Antibody substitutions against small, acid-soluble spore protein I

The target is small, acid-soluble spore protein I from Paenibacillaceae.

Target sequence: MNLNLRQAIVQRVTDKTDEEIFEIIADSVDGEERVLPGLGVLFEIIWKNSGSDVQNQLVTTLREHLA

Starting antibody Fv, numbered sequentially along each chain: VH: QVQLVQSGAEVKKPGSSVKVSCKASGGTFDYYKIGWVRQAPGQGLEWVGSVKSASGETNYARKFQGRVTITADKSSNIAYMELTSLRFEDTAVYYCARMQEIYPDPNDYLGRYYMDVWGQGTTVTVSS VL: QSALTQPPSASGSPGQSVTISCTGTYNDGGILVSVSWYQQHAGKVPKLMIFEVSNRPSGVPDRFSGSKSGNTASLTVSGLQAEDEADYYCSSKIVRQGIYVFGGGTKLTVL

Modelled complex:
Amino acid sequence: MNLNLRQAIVQRVTDKTDEEIFEIIADSVDGEERVLPGLGVLFEIIWKNSGSDVQNQLVTTLREHLA
Amino acid sequence: QVQLVQSGAEVKKPGSSVKVSCKASGGTFDYYKIGWVRQAPGQGLEWVGSVKSASGETNYARKFQGRVTITADKSSNIAYMELTSLRFEDTAVYYCARMQEIYPDPNDYLGRYYMDVWGQGTTVTVSS
Amino acid sequence: QSALTQPPSASGSPGQSVTISCTGTYNDGGILVSVSWYQQHAGKVPKLMIFEVSNRPSGVPDRFSGSKSGNTASLTVSGLQAEDEADYYCSSKIVRQGIYVFGGGTKLTVL
């Protein structure tokens, strides 16, 4: 195994434009369960590199859509 | 290996509707997108729309909004495209295609979709 | 008119290389994302040759290659063979709309 999960996901998006990253995320929503860890890595990166206002907004959005 | 088998040719009058079926065999239908592409005689490929089989979410090209309905039945592995208010210019071969995620790297856990398997096409002729 | 512009034709002699371009236009969201290339022989169904700009599916010869620079994608067919004579279509997603668009197609003639 040449790359771990985090390294592989970072490599997939590192040289991409915002538009390309948007479409990668959109293509991963409602995909096979295999893509959920990839979305998880992206979420982790966003979380770790966001301020508390954005983190709170993410939590609020999640809470409002839990069924 | 996955194959897509489409329903047979149709001759329809202007103003009527057509419903084309697309059956997948030899693989799972789960979490596919099924795309529909048409080709008028002597013309190029034209996107009609798609459906995500898992959620039923659809996306239609603007040209077809209001006239097309695309559905997928996971239990039978059949997708359908229905086009209403048919016009002479709707005469075309209609293809379904499986939009499969291709994973060239086992560690690539993000989606990408490509039309990798195509049905053989269904000729729809709109004639008075 | 398509949001993706291709030359209507291209030609080359056996053994040569030909490049077919696909350029996005801004009037229909023609920013190229996830470019694919399809080959269609007369009377046949389309076949995927290149996906995500430069990747080849299994079974596609390595003389088919793809690239992108700015908002122009290119398909290059090297070592041209008679069986390469076909129509070639590029496709891309329209950003944020979840739908696809095809170029108008390029008829490749092997001289």
């Amino acid at each position: 195994m040449n790359l771990n999960l985090r390294q592989a996901i970072v490599q997939r998006v590192t040289d991409k434009t915002d538009e390309e990253i948007f479409e990668i995320i959109a293509d991963s929503v409602d995909g096979e369960e295999r893509v959920l860890p990839g979305l998880g890595v992206l979420f982790e990166i966003i979380w770790k590199n966001s301020g508390s206002d954005v983190q709170n907004q993410l939590v609020t959005t999640l809470r409002e859509h839990l069924a | 290996q996955v194959q897509l088998v489409q329903s047979g040719a149709e001759v329809k009058k202007p103003g009527s509707s057509v419903k084309v079926s697309c059956k997948a065999s030899g693989g799972t239908f789960d979490y596919y997108k099924i795309g529909w592409v048409r080709q008028a005689p002597g013309q190029g490929l034209e996107w009609v729309g798609s459906v995500k089989s898992a959620s039923g979410e659809t996306n239609y090209a603007r040209k077809f909004q209001g006239r097309v309905t695309i559905t997928a039945d996971k239990s039978s592995n059949i997708a359908y495209m229905e086009l209403t208010s048919l016009r002479f210019e709707d005469t075309a071969v209609y293809y379904c295609a499986r939009m499969q995620e291709i994973y060239p790297d086992p560690n690539d856990y993000l989606g990408r979709y490509y039309m990798d398997v195509w049905g053989q096409g269904t000729t729809v002729t709109v004639s008075s | 008119q398509s949001a993706l512009t291709q030359p209507p034709s291209a030609s080359g002699s056996p053994g040569q290389s030909v490049t077919i371009s696909c350029t996005g236009t801004y009037n229909d969201g023609g920013i190229l994302v996830s470019v694919s290339w399809y080959q269609q022989h007369a009377g046949k169904v389309p076949k995927l040759m290149i996906f995500e700009v430069s990747n080849r599916p299994s079974g596609v010869p390595d003389r088919f290659s793809g690239s992108k620079s700015g908002n122009t994608a290119s398909l290059t067919v090297s070592g041209l063979q008679a069986e390469d004579e076909a129509d070639y279509y590029c496709s891309s997603k329209i950003v944020r709309q979840g739908i696809y668009v095809f170029g108008g197609g390029t008829k490749l003639t092997v001289l």

All structures and effects here come from computational predictions, compared between designs, and none has been measured.

1. What happens with heavy-chain K33F, in CDR-H1? Result: The predicted effect is negative. The substitution replaces a flexible, positively charged side chain with an aromatic ring. Neither the starting antibody nor this variant has a reliable placement on the target, so the decline cannot be traced to a contact. The starting design remains the current lead.

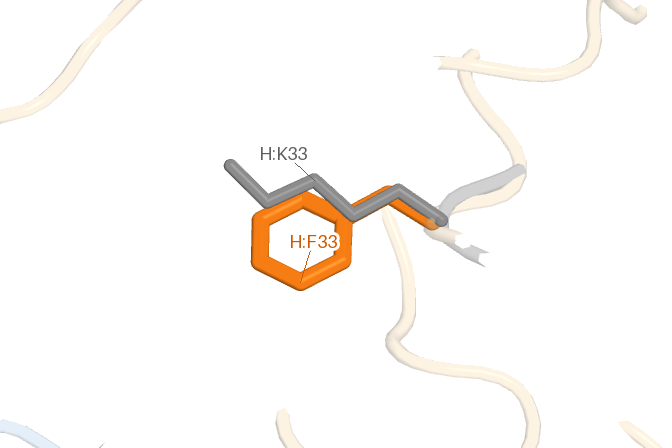
Heavy-chain K33F, with the old binder laid onto the new pose and no target residue near enough to draw; close-ups show the old side chain in gray, the new one in orange and target residues in blue. Each close-up shows one of several predicted models, with close polar atoms joined by dashes; the text follows the consensus of the predictions, so the two can differ.

2. How does heavy-chain N107F, in CDR-H3, fare? Result: It is disfavored by the calculation. Phenylalanine adds hydrophobic bulk and gives up the hydrogen bonding of asparagine's amide. With the binding position still uncertain, there is no telling which change matters, and N107 stays.

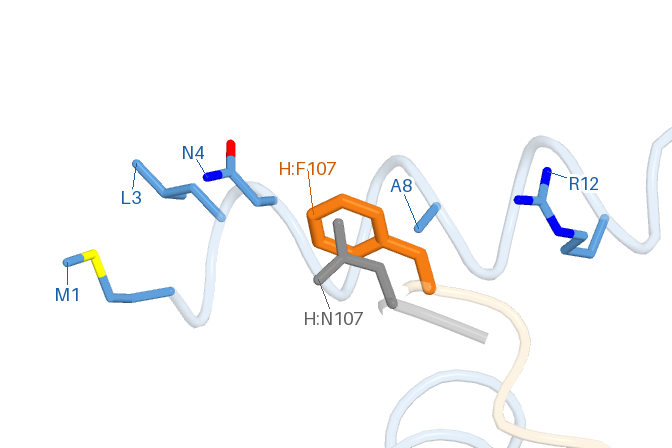
Heavy-chain N107F with target residues M1, L3, N4, A8 and R12.

3. What does heavy-chain Y31L do in CDR-H1? Result: Predicted binding is essentially unchanged. Leucine keeps some hydrophobic surface while dropping the ring and hydroxyl. Neither version docks convincingly, so this says little about what the position needs. The current lead keeps its tyrosine.

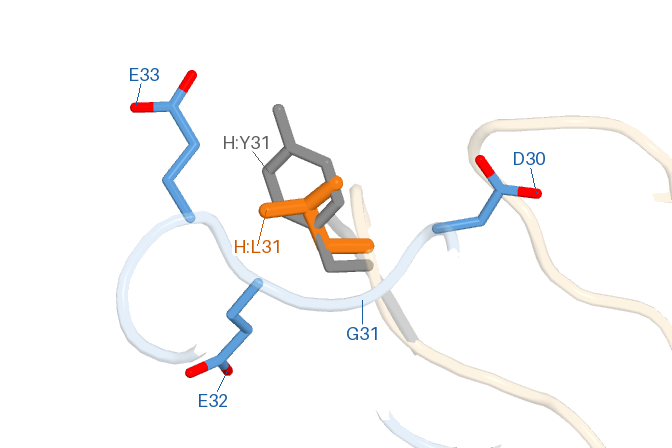
Heavy-chain Y31L with target residues D30, G31, E32 and E33.

4. What is the effect of heavy-chain L110M, in CDR-H3? Result: The predicted effect is neutral. Methionine is close to leucine in size and hydrophobicity, but unbranched and more flexible. This conservative exchange leaves the complex unresolved and is not carried forward.

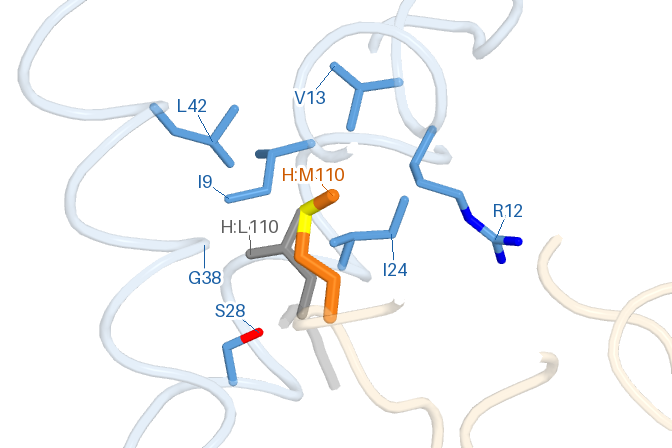
Heavy-chain L110M with target residues I9, R12, V13, I24, S28, G38 and L42.

5. How does the calculation treat heavy-chain P106E, also in CDR-H3? Result: It finds little to choose between the variant and the current lead. Replacing proline frees the backbone, and glutamate adds a negative charge between heavy-chain D105 and D108. No dependable binding geometry emerges, and the proline remains.

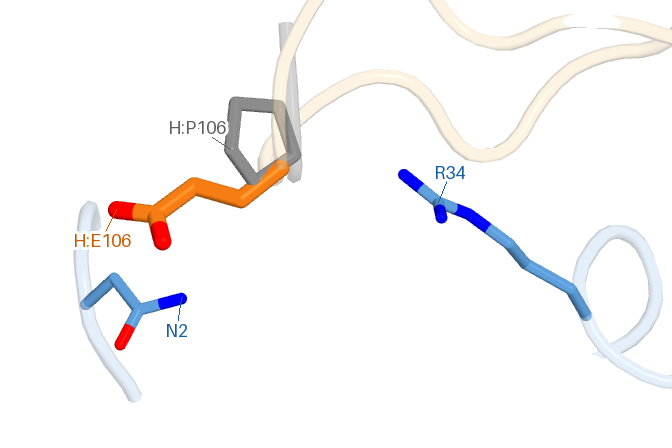
Heavy-chain P106E with target residues N2 and R34.

6. What comes of heavy-chain S55K, in CDR-H2? Result: Predicted binding stays about the same. A small polar residue becomes a long cationic one, which could in principle suit a target rich in acidic residues. The antibody still finds no clear position, however, and the substitution is set aside.

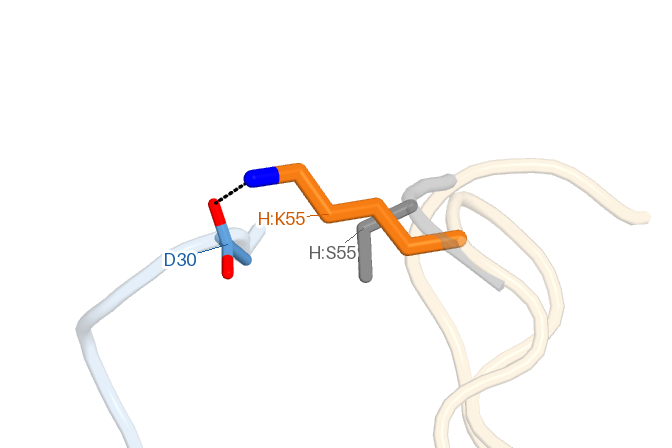
Heavy-chain S55K with target residue D30.

7. What about heavy-chain Y103S, in CDR-H3? Result: The predicted effect is negligible. Serine retains a hydroxyl but removes the entire ring. Without a well-defined interface, tolerance of such a cut is weak evidence that the ring is dispensable. The current lead does not change.

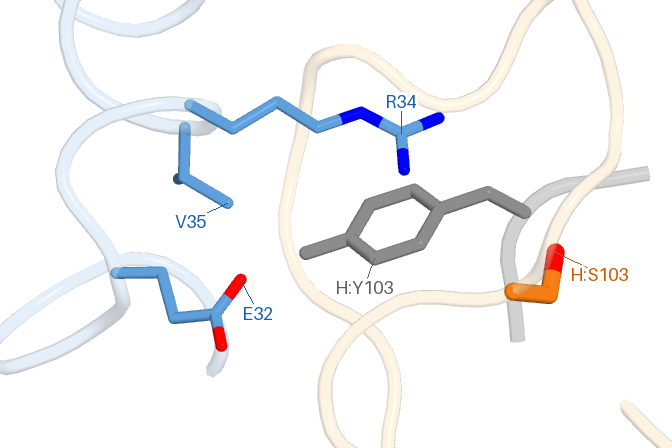
Heavy-chain Y103S with target residues E32, R34 and V35.

8. How does heavy-chain G111D affect the design? Result: Predicted binding is reduced. Glycine allows backbone angles that other residues adopt with difficulty, and aspartate brings both bulk and charge into this part of CDR-H3. Either might be the cost, but the docking is too uncertain to say. G111 is retained.

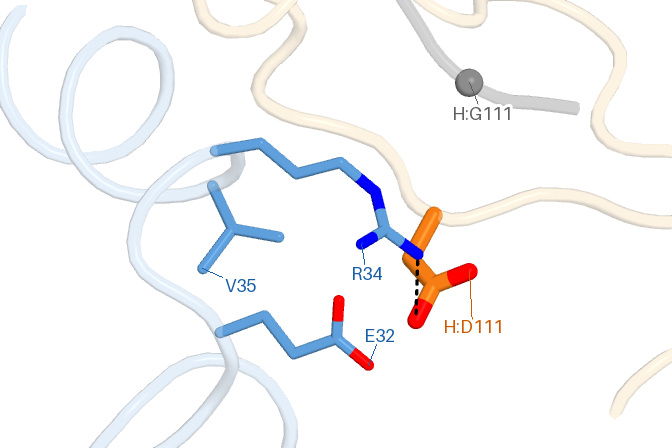
Heavy-chain G111D, with the old binder laid onto the new pose, and target residues E32, R34 and V35.

9. What does light-chain K93Y do in CDR-L3? Result: The calculation disfavors it. Tyrosine removes a positive charge and puts a broad ring in place of a slender chain. There are no trustworthy contacts before or after to explain the loss, and the lysine stays.

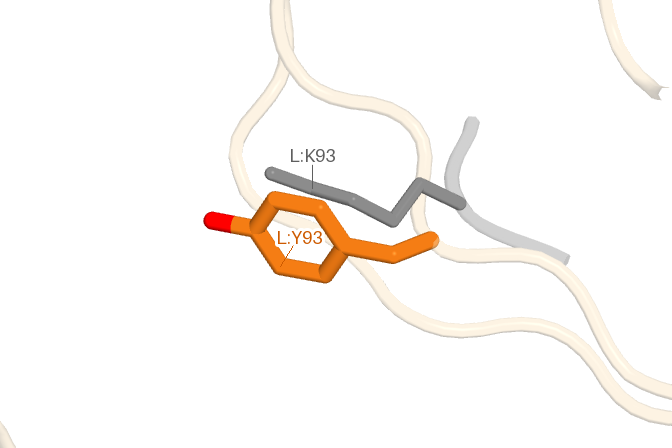
Light-chain K93Y, with the old binder laid onto the new pose and no target residue close enough to draw.

10. How does heavy-chain K52H, in CDR-H2, compare with the current lead? Result: Its predicted effect is negative. Histidine is shorter than lysine and mostly uncharged at neutral pH. The placement remains ambiguous, but this is another lysine replacement that fares poorly, which hints that positive charge is useful against this target. K52 is kept.

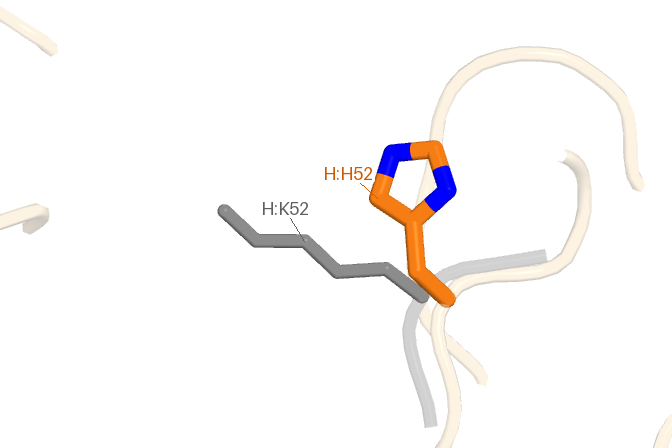
Heavy-chain K52H, with the old binder laid onto the new pose and no target residue in drawing range.

11. What happens with heavy-chain G111R? Result: Predicted binding falls, again without a reliable complex. Since aspartate and arginine both do worse than glycine, the sign of the charge is unlikely to be the explanation. A need for glycine's small size or backbone freedom would fit both variants, and the current lead keeps it.

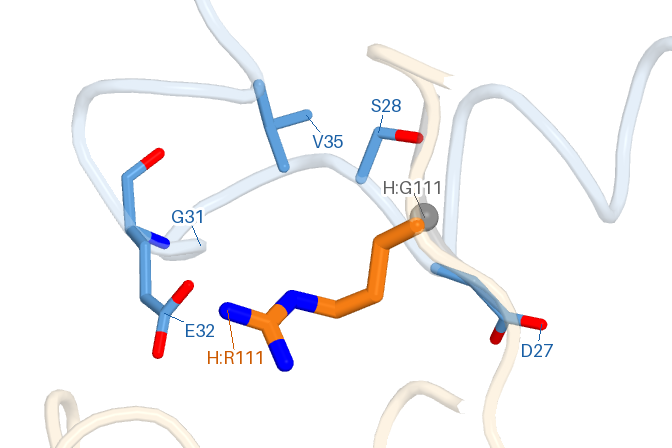
Heavy-chain G111R with target residues D27, S28, G31, E32 and V35.

12. What is the effect of heavy-chain Y103M? Result: Predicted binding is about level with the current lead. Tyrosine, serine and methionine are thus hard to separate at this position, though all are compared in an antibody with no settled binding mode. The starting design is still the current lead.

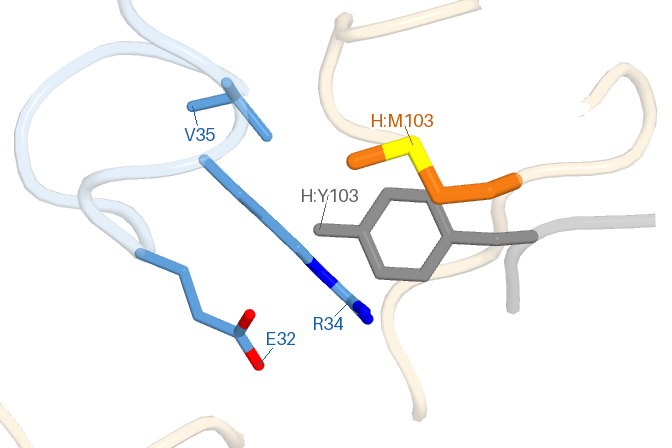
Heavy-chain Y103M with target residues E32, R34 and V35.

13. What does heavy-chain D116H do at the base of CDR-H3? Result: The predicted effect is positive. The antibody now takes up a position in which contacts can be read, yet H116 itself makes no consistent contact with the target. The benefit is therefore presumably indirect. Changing the base of the loop may alter how its tip is presented, or removing a negative charge may ease the approach to an acidic surface. The contacts do not decide between these ideas. This variant becomes the current lead.

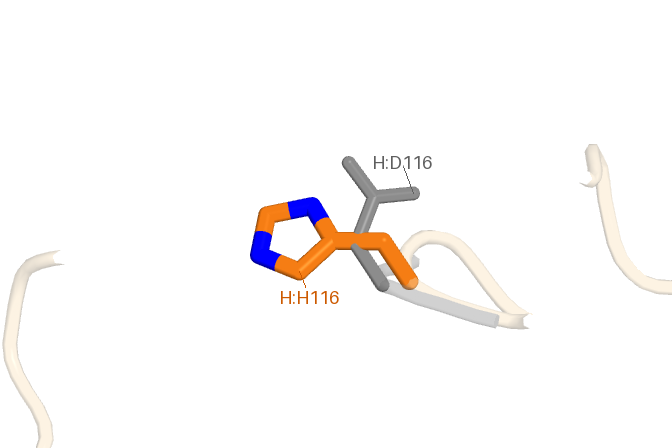
Heavy-chain D116H, with no target residue close enough to draw.

14. How does heavy-chain P106E fare with D116H in place? Result: Predicted binding is essentially unchanged. The backbone of P106 forms a hydrogen bond with target R34, whereas E106 only grazes that arginine and forms no salt bridge. Nearby, heavy-chain N107 loses its hydrogen bond to the backbone of target L3, and heavy-chain Y109 loses a backbone-to-backbone hydrogen bond with target G38. The loop seems to shift, but the contacts do not show what offsets these losses. The current lead retains P106.

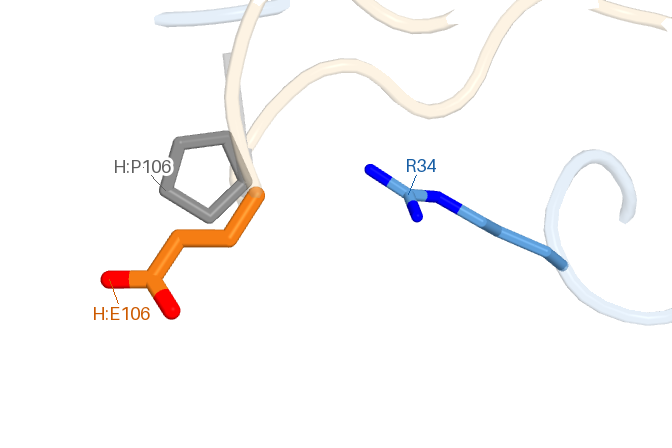
Heavy-chain P106E with target residue R34.

15. What comes of heavy-chain L110F? Result: It is favored by the calculation. L110 sits against a largely hydrophobic patch formed by target I9, R12, I24, G38, L39 and L42, and its backbone hydrogen bonds to R12. Phenylalanine gives up that bond and the contact with L39, keeps the rest, and reaches target V13. A larger, flatter side chain may fill this patch better. The similarly sized methionine made no difference, although it was tried before D116H.

The wider interface changes too. Heavy-chain K33 and K52 gain salt bridges with target D27 and D30, respectively, and heavy-chain Y103 comes to rest against target E32. Heavy-chain Y32 loses its hydrogen bond to target E32, and the bonds from heavy-chain N107 and Y109 to the backbone of target L3 and G38 also disappear. Some of the gain may therefore come from the antibody settling differently. The current lead now carries D116H and L110F.

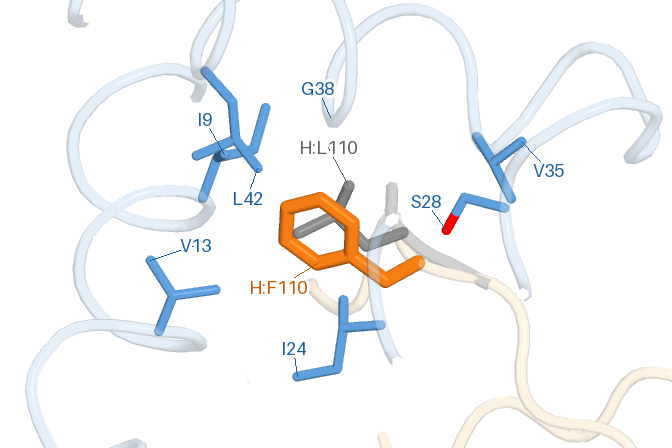
Heavy-chain L110F with target residues I9, V13, I24, S28, V35, G38 and L42.

16. What happens with light-chain I94H, in CDR-L3? Result: Predicted binding is reduced. I94 makes only glancing contact with target E23, and histidine has no lasting contact at all. The larger changes lie elsewhere: light-chain K93 loses its salt bridge with target E23, light-chain I31 leaves target E19, and heavy-chain Y103 leaves target E32. A new salt bridge from light-chain R96 to target E19 and a hydrogen bond from heavy-chain Q100 to target E32 apparently do not compensate. Isoleucine may help hold its neighbors in position, and it stays in the current lead.

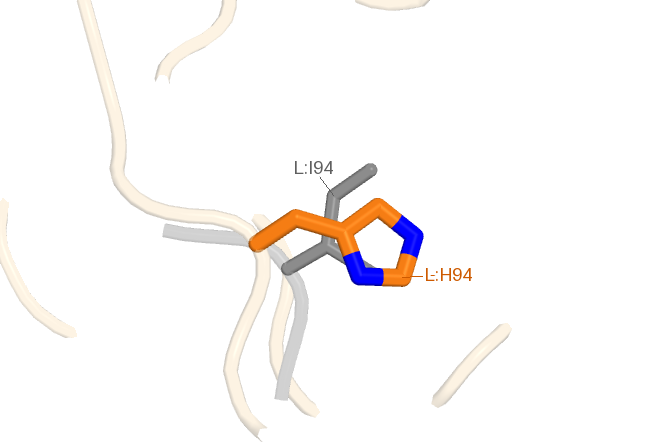
Light-chain I94H, with no target residue near enough to draw.

17. How does light-chain R96V, in the same loop, fare? Result: The predicted effect is negative. R96 lies against target F22, and its backbone forms a hydrogen bond with target E23. Valine still touches F22, but the hydrogen bond is lost, as is the contact between light-chain I31 and target E19. Because that bond involves the backbone, its loss suggests that the short, branched side chain shifts the loop. Removing a positive charge near target E19 and E23 may also hurt. R96 is kept.

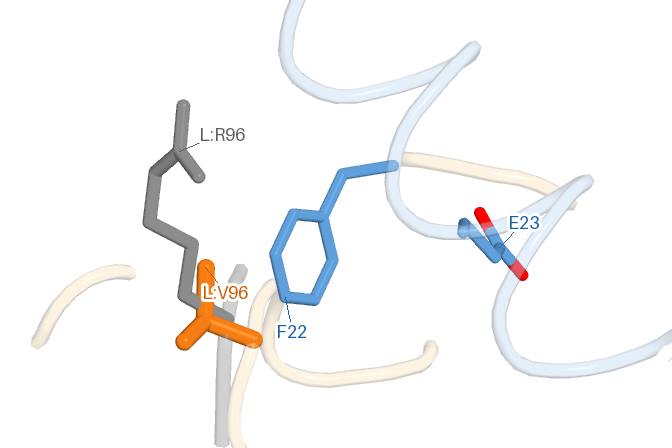
Light-chain R96V with target residues F22 and E23.

18. What does heavy-chain P106E do alongside D116H and L110F? Result: Predicted binding is greatly improved. Locally, the change looks as it did in variant 14: proline's backbone hydrogen bond to target R34 gives way to a marginal contact from glutamate. That does not explain so large a gain. A freer backbone, or extra negative charge near target R34, might suit the arrangement adopted with F110. Since the same substitution was neutral in both earlier backgrounds, its benefit appears to depend on L110F being present. This variant becomes the current lead.

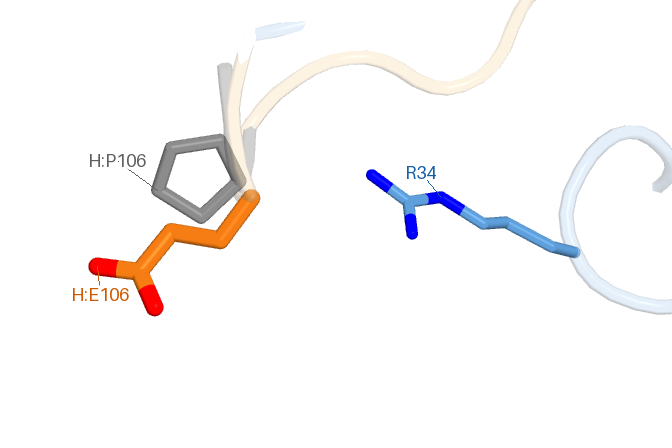
Heavy-chain P106E with target residue R34.

The best design overall combines heavy-chain P106E, L110F and D116H with the original light chain. Its predicted binding is far better than that of the starting antibody, and its modelled interface is moderately confident.

Final sequence: VH: QVQLVQSGAEVKKPGSSVKVSCKASGGTFDYYKIGWVRQAPGQGLEWVGSVKSASGETNYARKFQGRVTITADKSSNIAYMELTSLRFEDTAVYYCARMQEIYPDENDYFGRYYMHVWGQGTTVTVSS VL: QSALTQPPSASGSPGQSVTISCTGTYNDGGILVSVSWYQQHAGKVPKLMIFEVSNRPSGVPDRFSGSKSGNTASLTVSGLQAEDEADYYCSSKIVRQGIYVFGGGTKLTVL

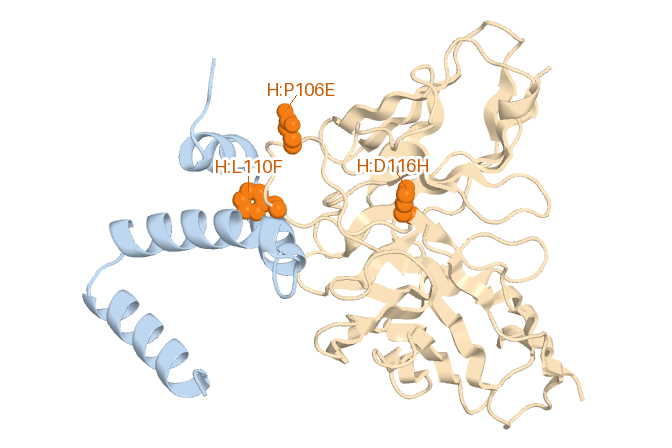
The whole final complex, with the target in pale blue, the binder in pale orange and the side chains that differ from the start as orange spheres.

What does this target want from a binder? The predictions favor a hydrophobic anchor with matched charges around it. The anchor is a large aromatic side chain at heavy-chain 110, set against target I9, R12, V13, I24, G38 and L42. Beside it, heavy-chain Y109 covers target L5, I9, R34 and P37. Heavy-chain D105 and D108 form salt bridges with target R12, and their backbones hydrogen bond to target R34. Glycine is preferred at heavy-chain 111, where the backbone bonds to target S28.

Along the target's acidic stretch, the predictions favor long, positively charged side chains. Heavy-chain K33 pairs with target D27, heavy-chain K52 with D30, light-chain K93 with E23 and D27, and light-chain framework residue K68 with E20. Light-chain R96 adds contacts with target F22 and E23. Heavy-chain Y31 and Y103 both lie against target E32, although their replacements were neutral in the poorly docked starting antibody.

The calculations argue against the tested replacements of heavy-chain K33 and K52 and light-chain K93 and R96, all of which remove positive charge. They also disfavor a charged residue at heavy-chain 111, phenylalanine at heavy-chain 107 and histidine at light-chain 94. Apart from those at light-chain 94 and 96, these warnings come from before the binding mode was defined, so they are less certain. Finally, the predictions favor histidine at heavy-chain 116 and, once F110 is present, glutamate at heavy-chain 106, even though both have little or no direct contact with the target.